Nanobody variants against a Melainabacteria phosphoribosyltransferase domain

A phenylalanine on a strand of the target marks the site studied here, beside helices that carry several glutamates and arginines. The target is a phosphoribosyltransferase domain-containing protein from Candidatus Melainabacteria, and the binder is a 113-residue nanobody. Every structure, and every gain, loss or tie described below, is a computed estimate rather than a measurement.

Target sequence: MKFLDRATAGRRLAKVVSERKKTFPSGQDGSGEIIVVGLPRGGVPVAFEVAKSLNCPLEIITSKKLSYPGQPEYAIGAVSSDGFVVLNPNIPQTSDWQDYVDGERKRLRKETLANEERLYRLAGRERCTKYDGKCVIIVDDGIATGMTAIAAIETARARGAAAVYLAAPVICRESFFELNEHCNGLIACEVPEVFESVGYYYVNFQQTLDDEVVEALREKLPPVHNHAVRKSSVNSIG

Starting nanobody: QVQLQESGGGLVQPGGSLRLSCAASGTISSSPSMGWYRQAPGKERELVASISKSGYKAYAESVEGRFTISRDNVKNTLYLQMNSLKPEDTAMYYCRDYKSMSWGQGTQVTVSS

Co-folded model of the target and the binder:
């Protein structure tokens, strides 16, 4: 099966998410409130369709893959805009491993944070990094290995998320089992055993442009509601 | 409901080491991902490290290379090995079971010369 494009895949994913949200934890402290978080760039058009369908806030989390020394195509982990490093435990370490990882983390964090802030600035909207008590749905256009998704999951938790779900129109079956250990649940339209690439599942899979991300962030969706902290305003039941 | 109890905190000099433990009263196998958080006075609680059942690990930038998270599923115990401790690591440390969303009561780590 192939999706026509990311928007079409997003609308199909939104239907699956809408059914699955019936099983999401609900609570009295806003734990049932949903934030949709898109992974730029390709995940954002998909996330927008999900957020629109649910009438939920849309945010983004940026991350970049961390590559093996001297091998830019060999991904060994990811670094998020909040500086979280996710490393594959099965990668052989070199003698300079810690210095290499530390240097790449600092460089990649700076790049991802600058890009995240720039996208919000271009959209003319406030960046929300406080997800306290929220149910976060992280959305990508497809997931092969999932290292950037894991980095985003950890970032959502660091931002206070009560629960974190991962959603994509297509998720590699092998990665599905691994990723299920990193979040509260996975949501997909397709989970193929034989996985070519994310683009194989799309008729139109052109690179998503920054303008498309900016346009999605500008749309009239609800903002994230974070109540002012009222520590002394506890309810008296009695 | 999973009950979590942290231990192993204490007072240590800069450059020193501590090993934190988190004992779970329920089966740890029903909690595929767990993490350590910390909260310094006047600051918000922050994620420090997390680990999946299969051993996939994630670390906050501030602790990468100094802290190591691990788990023992037979003993139902989560660990945090903290090396090269700095004064800014001073905080109450909490473990969390992401599936049940339970928190422990915390163990204090103080790094002071």
């Amino acid at each position: 099966m192939k999706f026509l494009d990311r928007a079409t895949a997003g609308r199909r994913l939104a239907k699956v998410v809408s059914e699955r949200k019936k099983t999401f934890p609900s609570g009295q402290d806003g734990s049932g409130e949903i934030i949709v978080v898109g992974l730029p760039r390709g995940g954002v058009p998909v996330a927008f369709e999900v957020a629109k369908s649910l009438n939920c806030p849309l945010e983004i989390i940026t991350s970049k893959k961390l590559s093996y020394p001297g091998q830019p195509e060999y991904a060994i982990g990811a670094v998020s805009s909040d500086g979280f490093v996710v490393l594959n435990p099965n990668i052989p370490q070199t003698s300079d491993w810690q210095d290499y990882v530390d240097g790449e983390r600092k460089r990649l964090r700076k790049e991802t944070l600058a890009n995240e802030e720039r996208l919000y600035r271009l959209a003319g909207r406030e960046r929300c990094t406080k997800y306290d008590g929220k149910c976060v749905i992280i959305v990508d256009d497809g997931i092969a290995t999932g290292m950037t998704a894991i980095a985003a999951i950890e970032t959502a938790r660091a931002r206070g998320a009560a629960a974190v779900y991962l959603a994509a129109p297509v998720i590699c079956r092998e990665s599905f089992f691994e990723l299920n250990e990193h979040c509260n649940g996975l949501i997909a339209c397709e989970v193929p055993e034989v996985f070519e690439s994310v683009g194989y599942y799309y008729v139109n899979f052109q690179q998503t442009l920054d303008d498309e991300v900016v346009e999605a962030l500008r749309e009239k969706l609800p903002p994230v509601h974070n109540h002012a902290v009222r520590k002394s305003s506890v309810n008296s039941i009695g | 409901q999973v009950q979590l109890q942290e231990s192993g905190g204490g007072l240590v000099q800069p450059g020193g080491s501590l090993r934190l433990s988190c004992a779970a009263s329920g089966t740890i196998s029903s909690s595929p991902s767990m993490g350590w958080y910390r909260q310094a006075p006047g600051k918000e609680r922050e994620l420090v490290a997390s680990i999946s059942k299969s051993g996939y690990k994630a670390y906050a930038e501030s602790v990468e290379g100094r802290f190591t998270i691990s788990r023992d599923n037979v003993k139902n115990t989560l660990y945090l090995q903290m090396n090269s401790l700095k004064p800014e690591d001073t905080a109450m440390y909490y473990c969390r079971d992401y599936k049940s969303m339970s928190w422990g009561q915390g163990t204090q780590v103080t790094v002071s010369s």

Positions are numbered sequentially along each chain, not by an antibody scheme. All swaps are in the nanobody, and each candidate is built on and compared with the running best, initially the starting design.

Y56T+Y98H, in CDR2 and CDR3 respectively, is neither favored nor disfavored by the calculation. Binder Y56 lies against target N88, P89, I150, E178 and H182; the smaller threonine keeps H182 and hydrogen-bonds to E178. Binder H98 retains the tyrosine's packing on target R157 and backbone hydrogen bond to N184, and adds a hydrogen bond to R157. The new polar contacts may offset the lost packing.

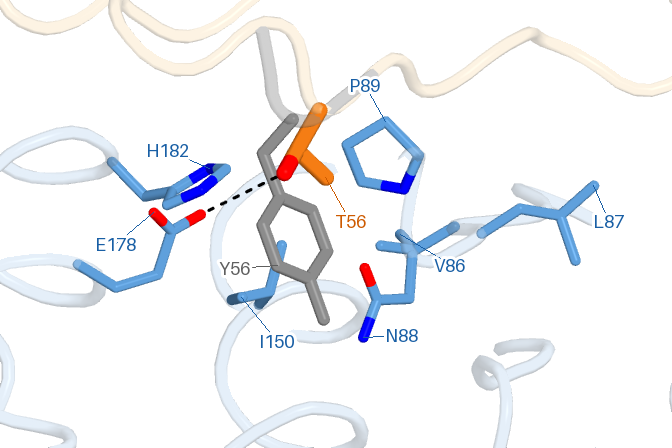
Y56T near target P89, E178 and H182, with the old side chain in gray, the new one in orange and target residues in blue. In every panel, a dashed line is a polar contact in that particular model; the text counts only contacts that most of the models share.

Y56F also leaves the estimate about level. Phenylalanine keeps the tyrosine's packing partners and adds target L87, suggesting that the hydroxyl is dispensable.

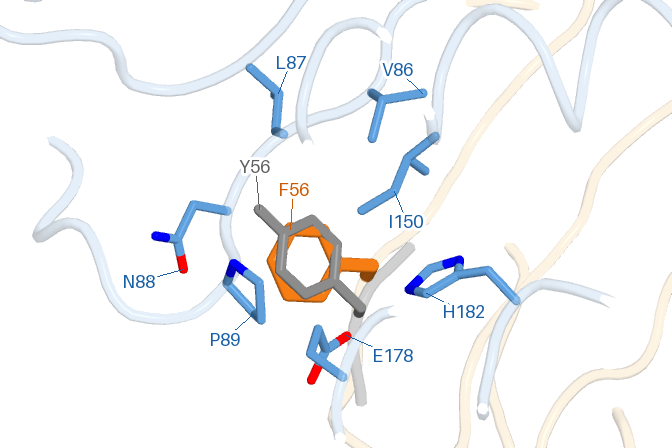
Y56F among target L87, P89, I150 and H182.

P32H+S50K is disfavored by the calculation. In CDR1, binder P32 rests on target E181, which histidine only grazes. In CDR2, the hydrogen bond from binder S50 to target E154 becomes a lysine salt bridge. The pose shifts, and the nanobody's framework loses its E44 salt bridge to target K130 and its L47 contact with target A158. The longer lysine may displace the nanobody, but the swaps are not separated here.

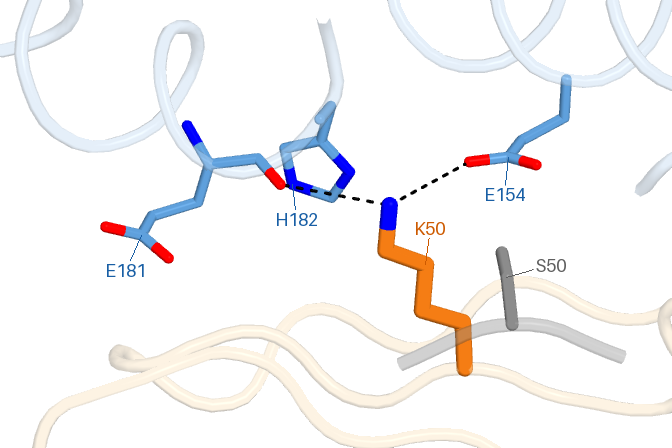
S50K with target E154, E181 and H182.

For S52K+Y56F, the calculation is strongly unfavorable and finds no reliable binding pose. Binder S52, in CDR2, normally sits against target H182. Since Y56F alone is neutral, the likely difficulty is fitting a long lysine there, either in itself or alongside the phenylalanine.

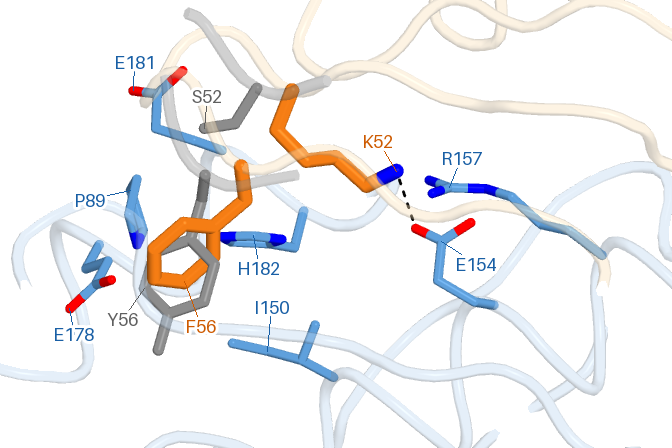
S52K+Y56F with target E154, E178, E181 and H182.

Y98N is strongly favored and becomes the running best. Asparagine preserves both the packing on target R157 and the backbone hydrogen bond to N184. The gains appear nearby, where binder K99 now hydrogen-bonds to the backbone of target N180 and C183. Removing the ring may let CDR3 settle more closely, despite bringing binder R96 near the like-charged target R157.

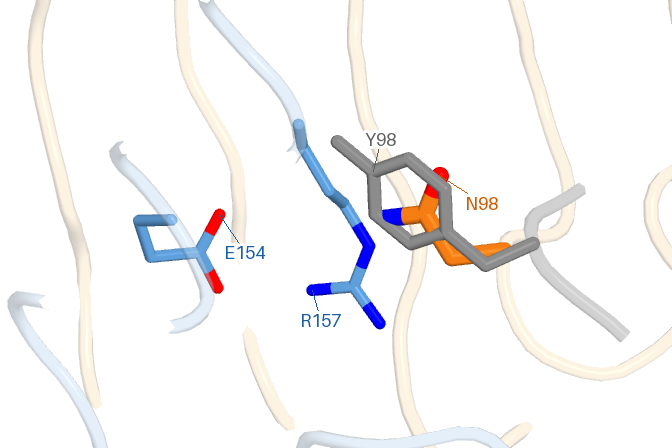
Y98N beside target E154 and R157.

The CDR2 swap G55F is heavily disfavored. Like the glycine, the phenylalanine hardly reaches target P89. Meanwhile binder Y56 loses target I150, and binder R96 and K99 lose hydrogen bonds to the backbone of target A162 and N180, respectively. The loop may depend on a backbone shape that glycine adopts more easily than other residues.

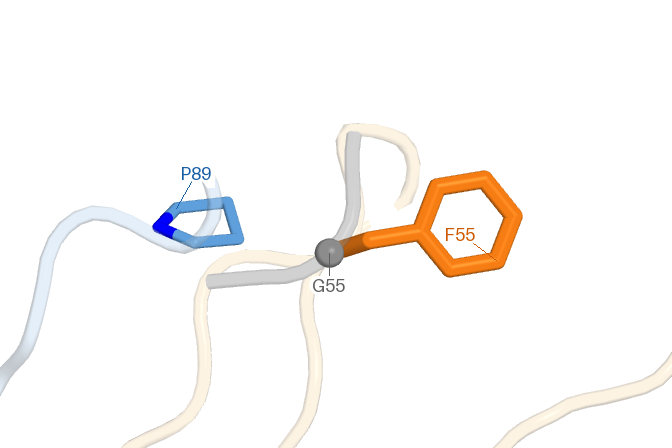
G55F next to target P89.

The calculation favors A58G, also in CDR2, and it joins Y98N in the running best. Alanine packs against target E154, whereas glycine only brushes the strand at target F84, V85 and V86. Deleting the methyl group might ease the approach to that strand, although the contacts show no clear source for the gain.

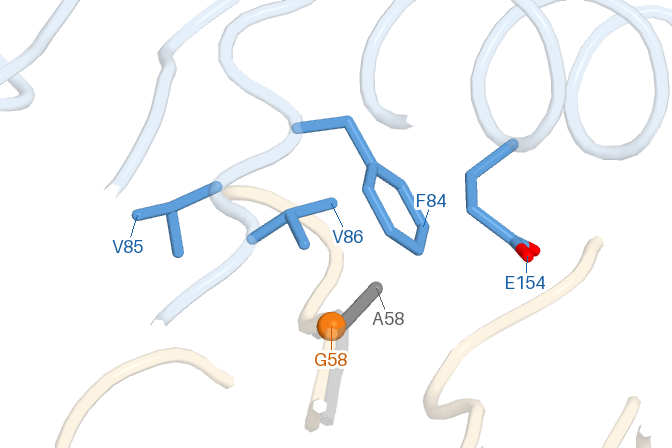
A58G with target F84, V85, V86 and E154.

P32R makes no appreciable difference. The proline's contact with target E181 disappears, and arginine finds no stable partner despite the acidic surface nearby. Binder S54 loses a hydrogen bond to target E181 while binder S33 gains one to its backbone, which may compensate.

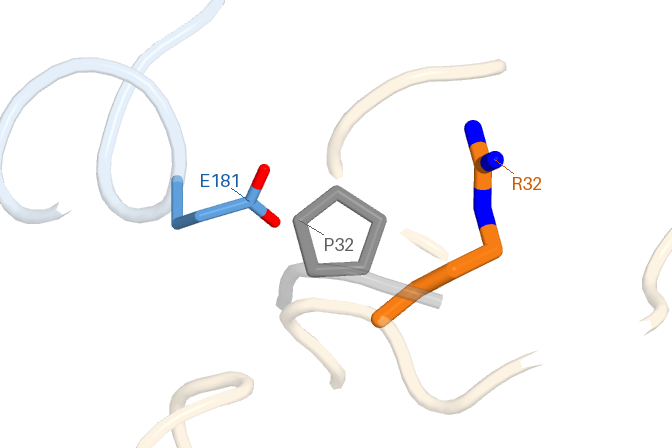
P32R near target E181.

G55D is disfavored. Aspartate does pack on target P89, which glycine scarcely touches, but binder P32 loses contact with target E181. As with phenylalanine, the cost may lie in giving up glycine's backbone freedom.

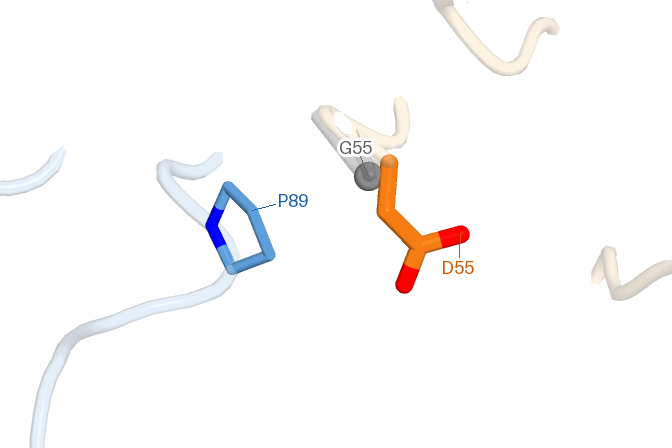
G55D next to target P89.

With S54N, in CDR2, the calculation again prefers the running best. Serine hydrogen-bonds to target E178 and E181, engaging E181 through its backbone as well, while asparagine keeps only E178. Binder Y56 also loses its hydrogen bond to target N88 and its packing on E178. The short hydroxyl side chain appears better spaced for these glutamates.

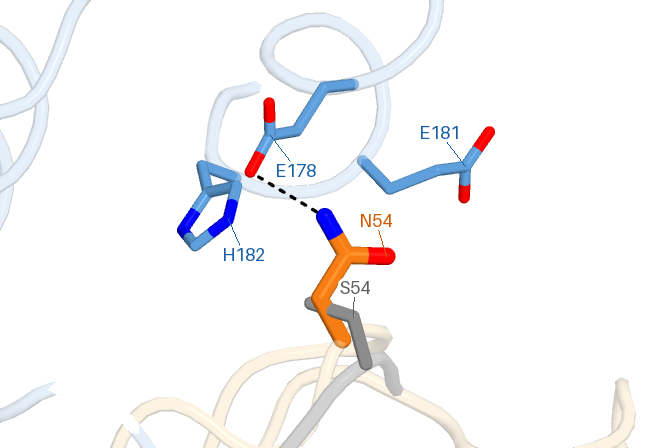
S54N with target E178, E181 and H182.

S33N+Y56W is favored by the calculation, and both swaps enter the running best. In CDR1, binder S33 makes only glancing contacts, whereas asparagine hydrogen-bonds to the backbone of target E181. Tryptophan covers the same target surface as the tyrosine, extends to M147, and hydrogen-bonds to E178 in place of N88. Binder S52 gains a hydrogen bond to target E181, while binder S54 loses its bond to target E178. Either swap, or both, could account for the gain.

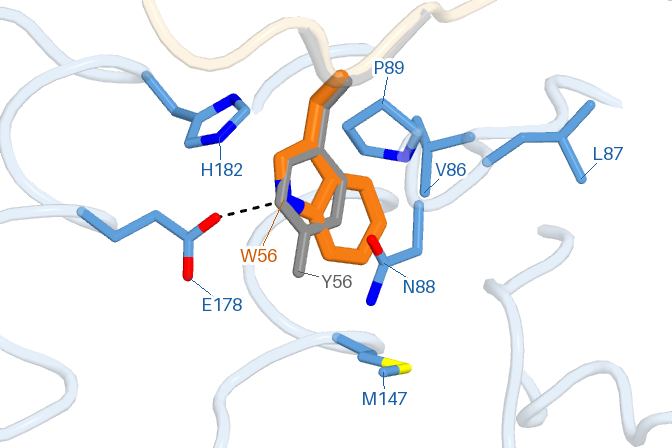
Y56W with target L87, P89, M147, E178 and H182.

N33Y+G55V is strongly disfavored. Tyrosine trades the hydrogen bond to the target E181 backbone for one to E154 and packs on E154, R157 and H182, while valine packs on P89. Binder S52 and K99 lose their hydrogen bonds to target E181 and the N180 backbone, respectively. The result fits the other replacements of G55, though the bulkier residue at 33 may also contribute.

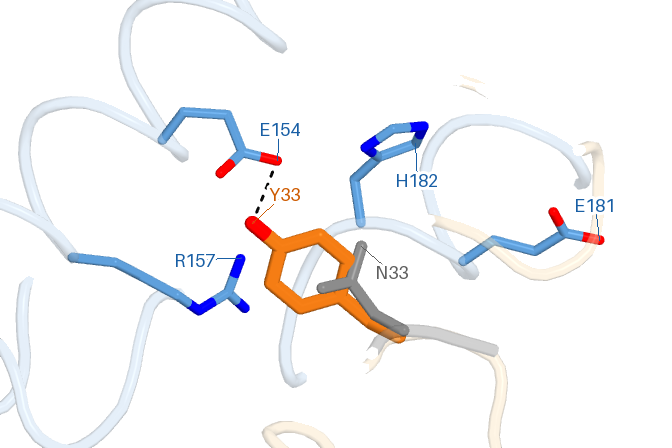
N33Y with target E154, R157, E181 and H182.

W56V comes out roughly even with the running best, which keeps its tryptophan. Valine retains only target H182 from the broad tryptophan footprint, while new hydrogen bonds link binder N33 to target E154 and binder K99 to target N180. These may compensate, and a large ring at 56 appears not to be essential.

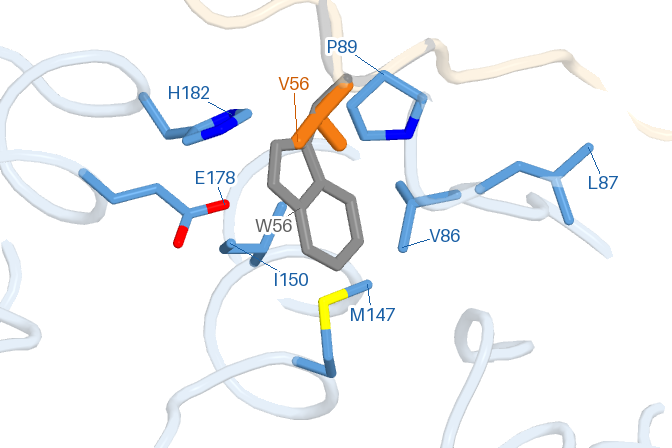
W56V with target L87, P89, M147, I150 and H182.

S50K on its own is heavily disfavored by the calculation. The serine's hydrogen bond to target E154 gives way to a model with no dependable pose. Although lysine complements the glutamate's charge, it is probably too long for this position, consistent with the shift seen for P32H+S50K.

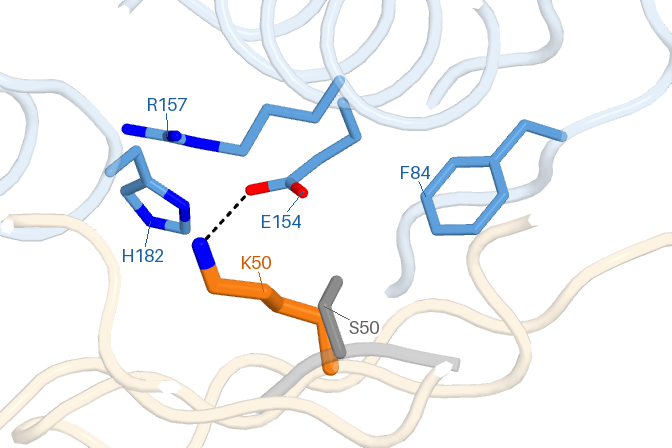
S50K with target F84, E154, R157 and H182.

The calculation strongly disfavors the CDR2 pair S50N+Y59N. Binder N50 still hydrogen-bonds to target E154 and now packs on it, and binder N59 keeps the tyrosine's backbone-to-backbone hydrogen bond with target V85. Only the packing of binder E64 on target V85 is lost, so the contacts do not explain the size of the drop.

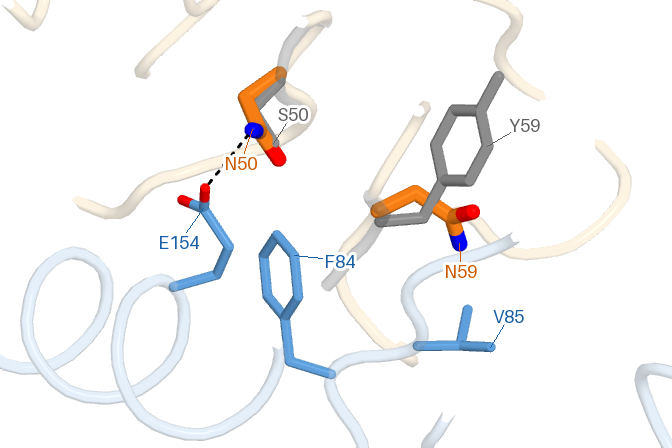
S50N+Y59N with target F84, V85 and E154.

S50T+Y59P is likewise strongly disfavored. Threonine keeps the hydrogen bond to target E154 and adds packing there. Proline, which has no backbone NH, loses the bond to target V85, and binder A60 and E64 come away from target F84 and V85, respectively. Disrupted strand pairing is a plausible cause, but a cost from the threonine cannot be excluded.

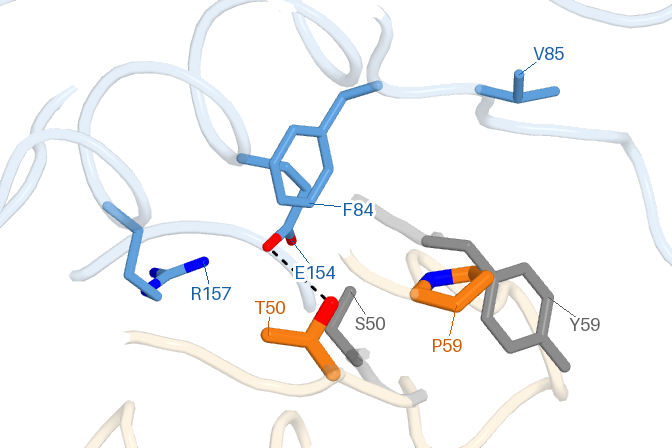
S50T+Y59P with target F84, V85, E154 and R157.

The best design overall is S33N+Y56W+A58G+Y98N. The calculation strongly favors it over the start and models its interface with confidence.

Final nanobody: QVQLQESGGGLVQPGGSLRLSCAASGTISSSPNMGWYRQAPGKERELVASISKSGWKGYAESVEGRFTISRDNVKNTLYLQMNSLKPEDTAMYYCRDNKSMSWGQGTQVTVSS

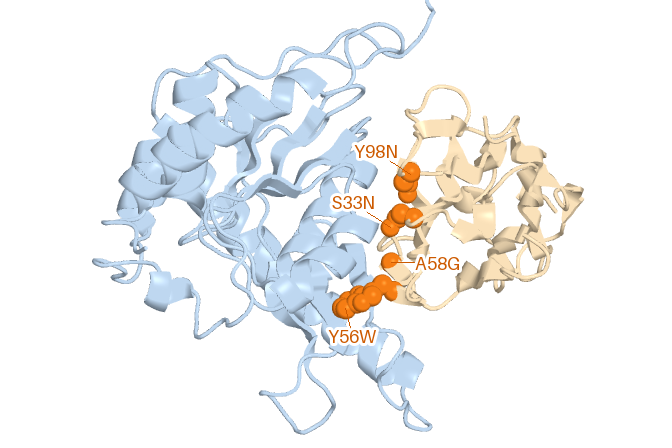
The final complex, with the target in pale blue, the nanobody in pale orange and side chains that differ from the start as orange spheres.

For this target, the predictions favor a binder that pairs with the strand and meets the helical glutamates with short polar side chains. In the final model, binder K57 and Y59 form backbone hydrogen bonds with target L87 and V85. Binder L47 and A60 cover target F84, and binder E61 and E64 form salt bridges with target R105, E61 also with R109. Binder S50 serves target E154, while binder N33, S52 and S54 converge on target E181.

The clearest predicted gains from single swaps come from smaller residues: glycine at binder position 58, and asparagine at 98, which accompanies new bonds from binder K99 to the target backbone. Position 56 accepts aromatic or smaller side chains, and position 32 tolerates arginine. The predictions favor keeping glycine at 55 and serine at 50 and 54. They argue against lysine at 50 and, on the less direct evidence of paired swaps, against lysine at 52, tyrosine at 33 and replacing Y59.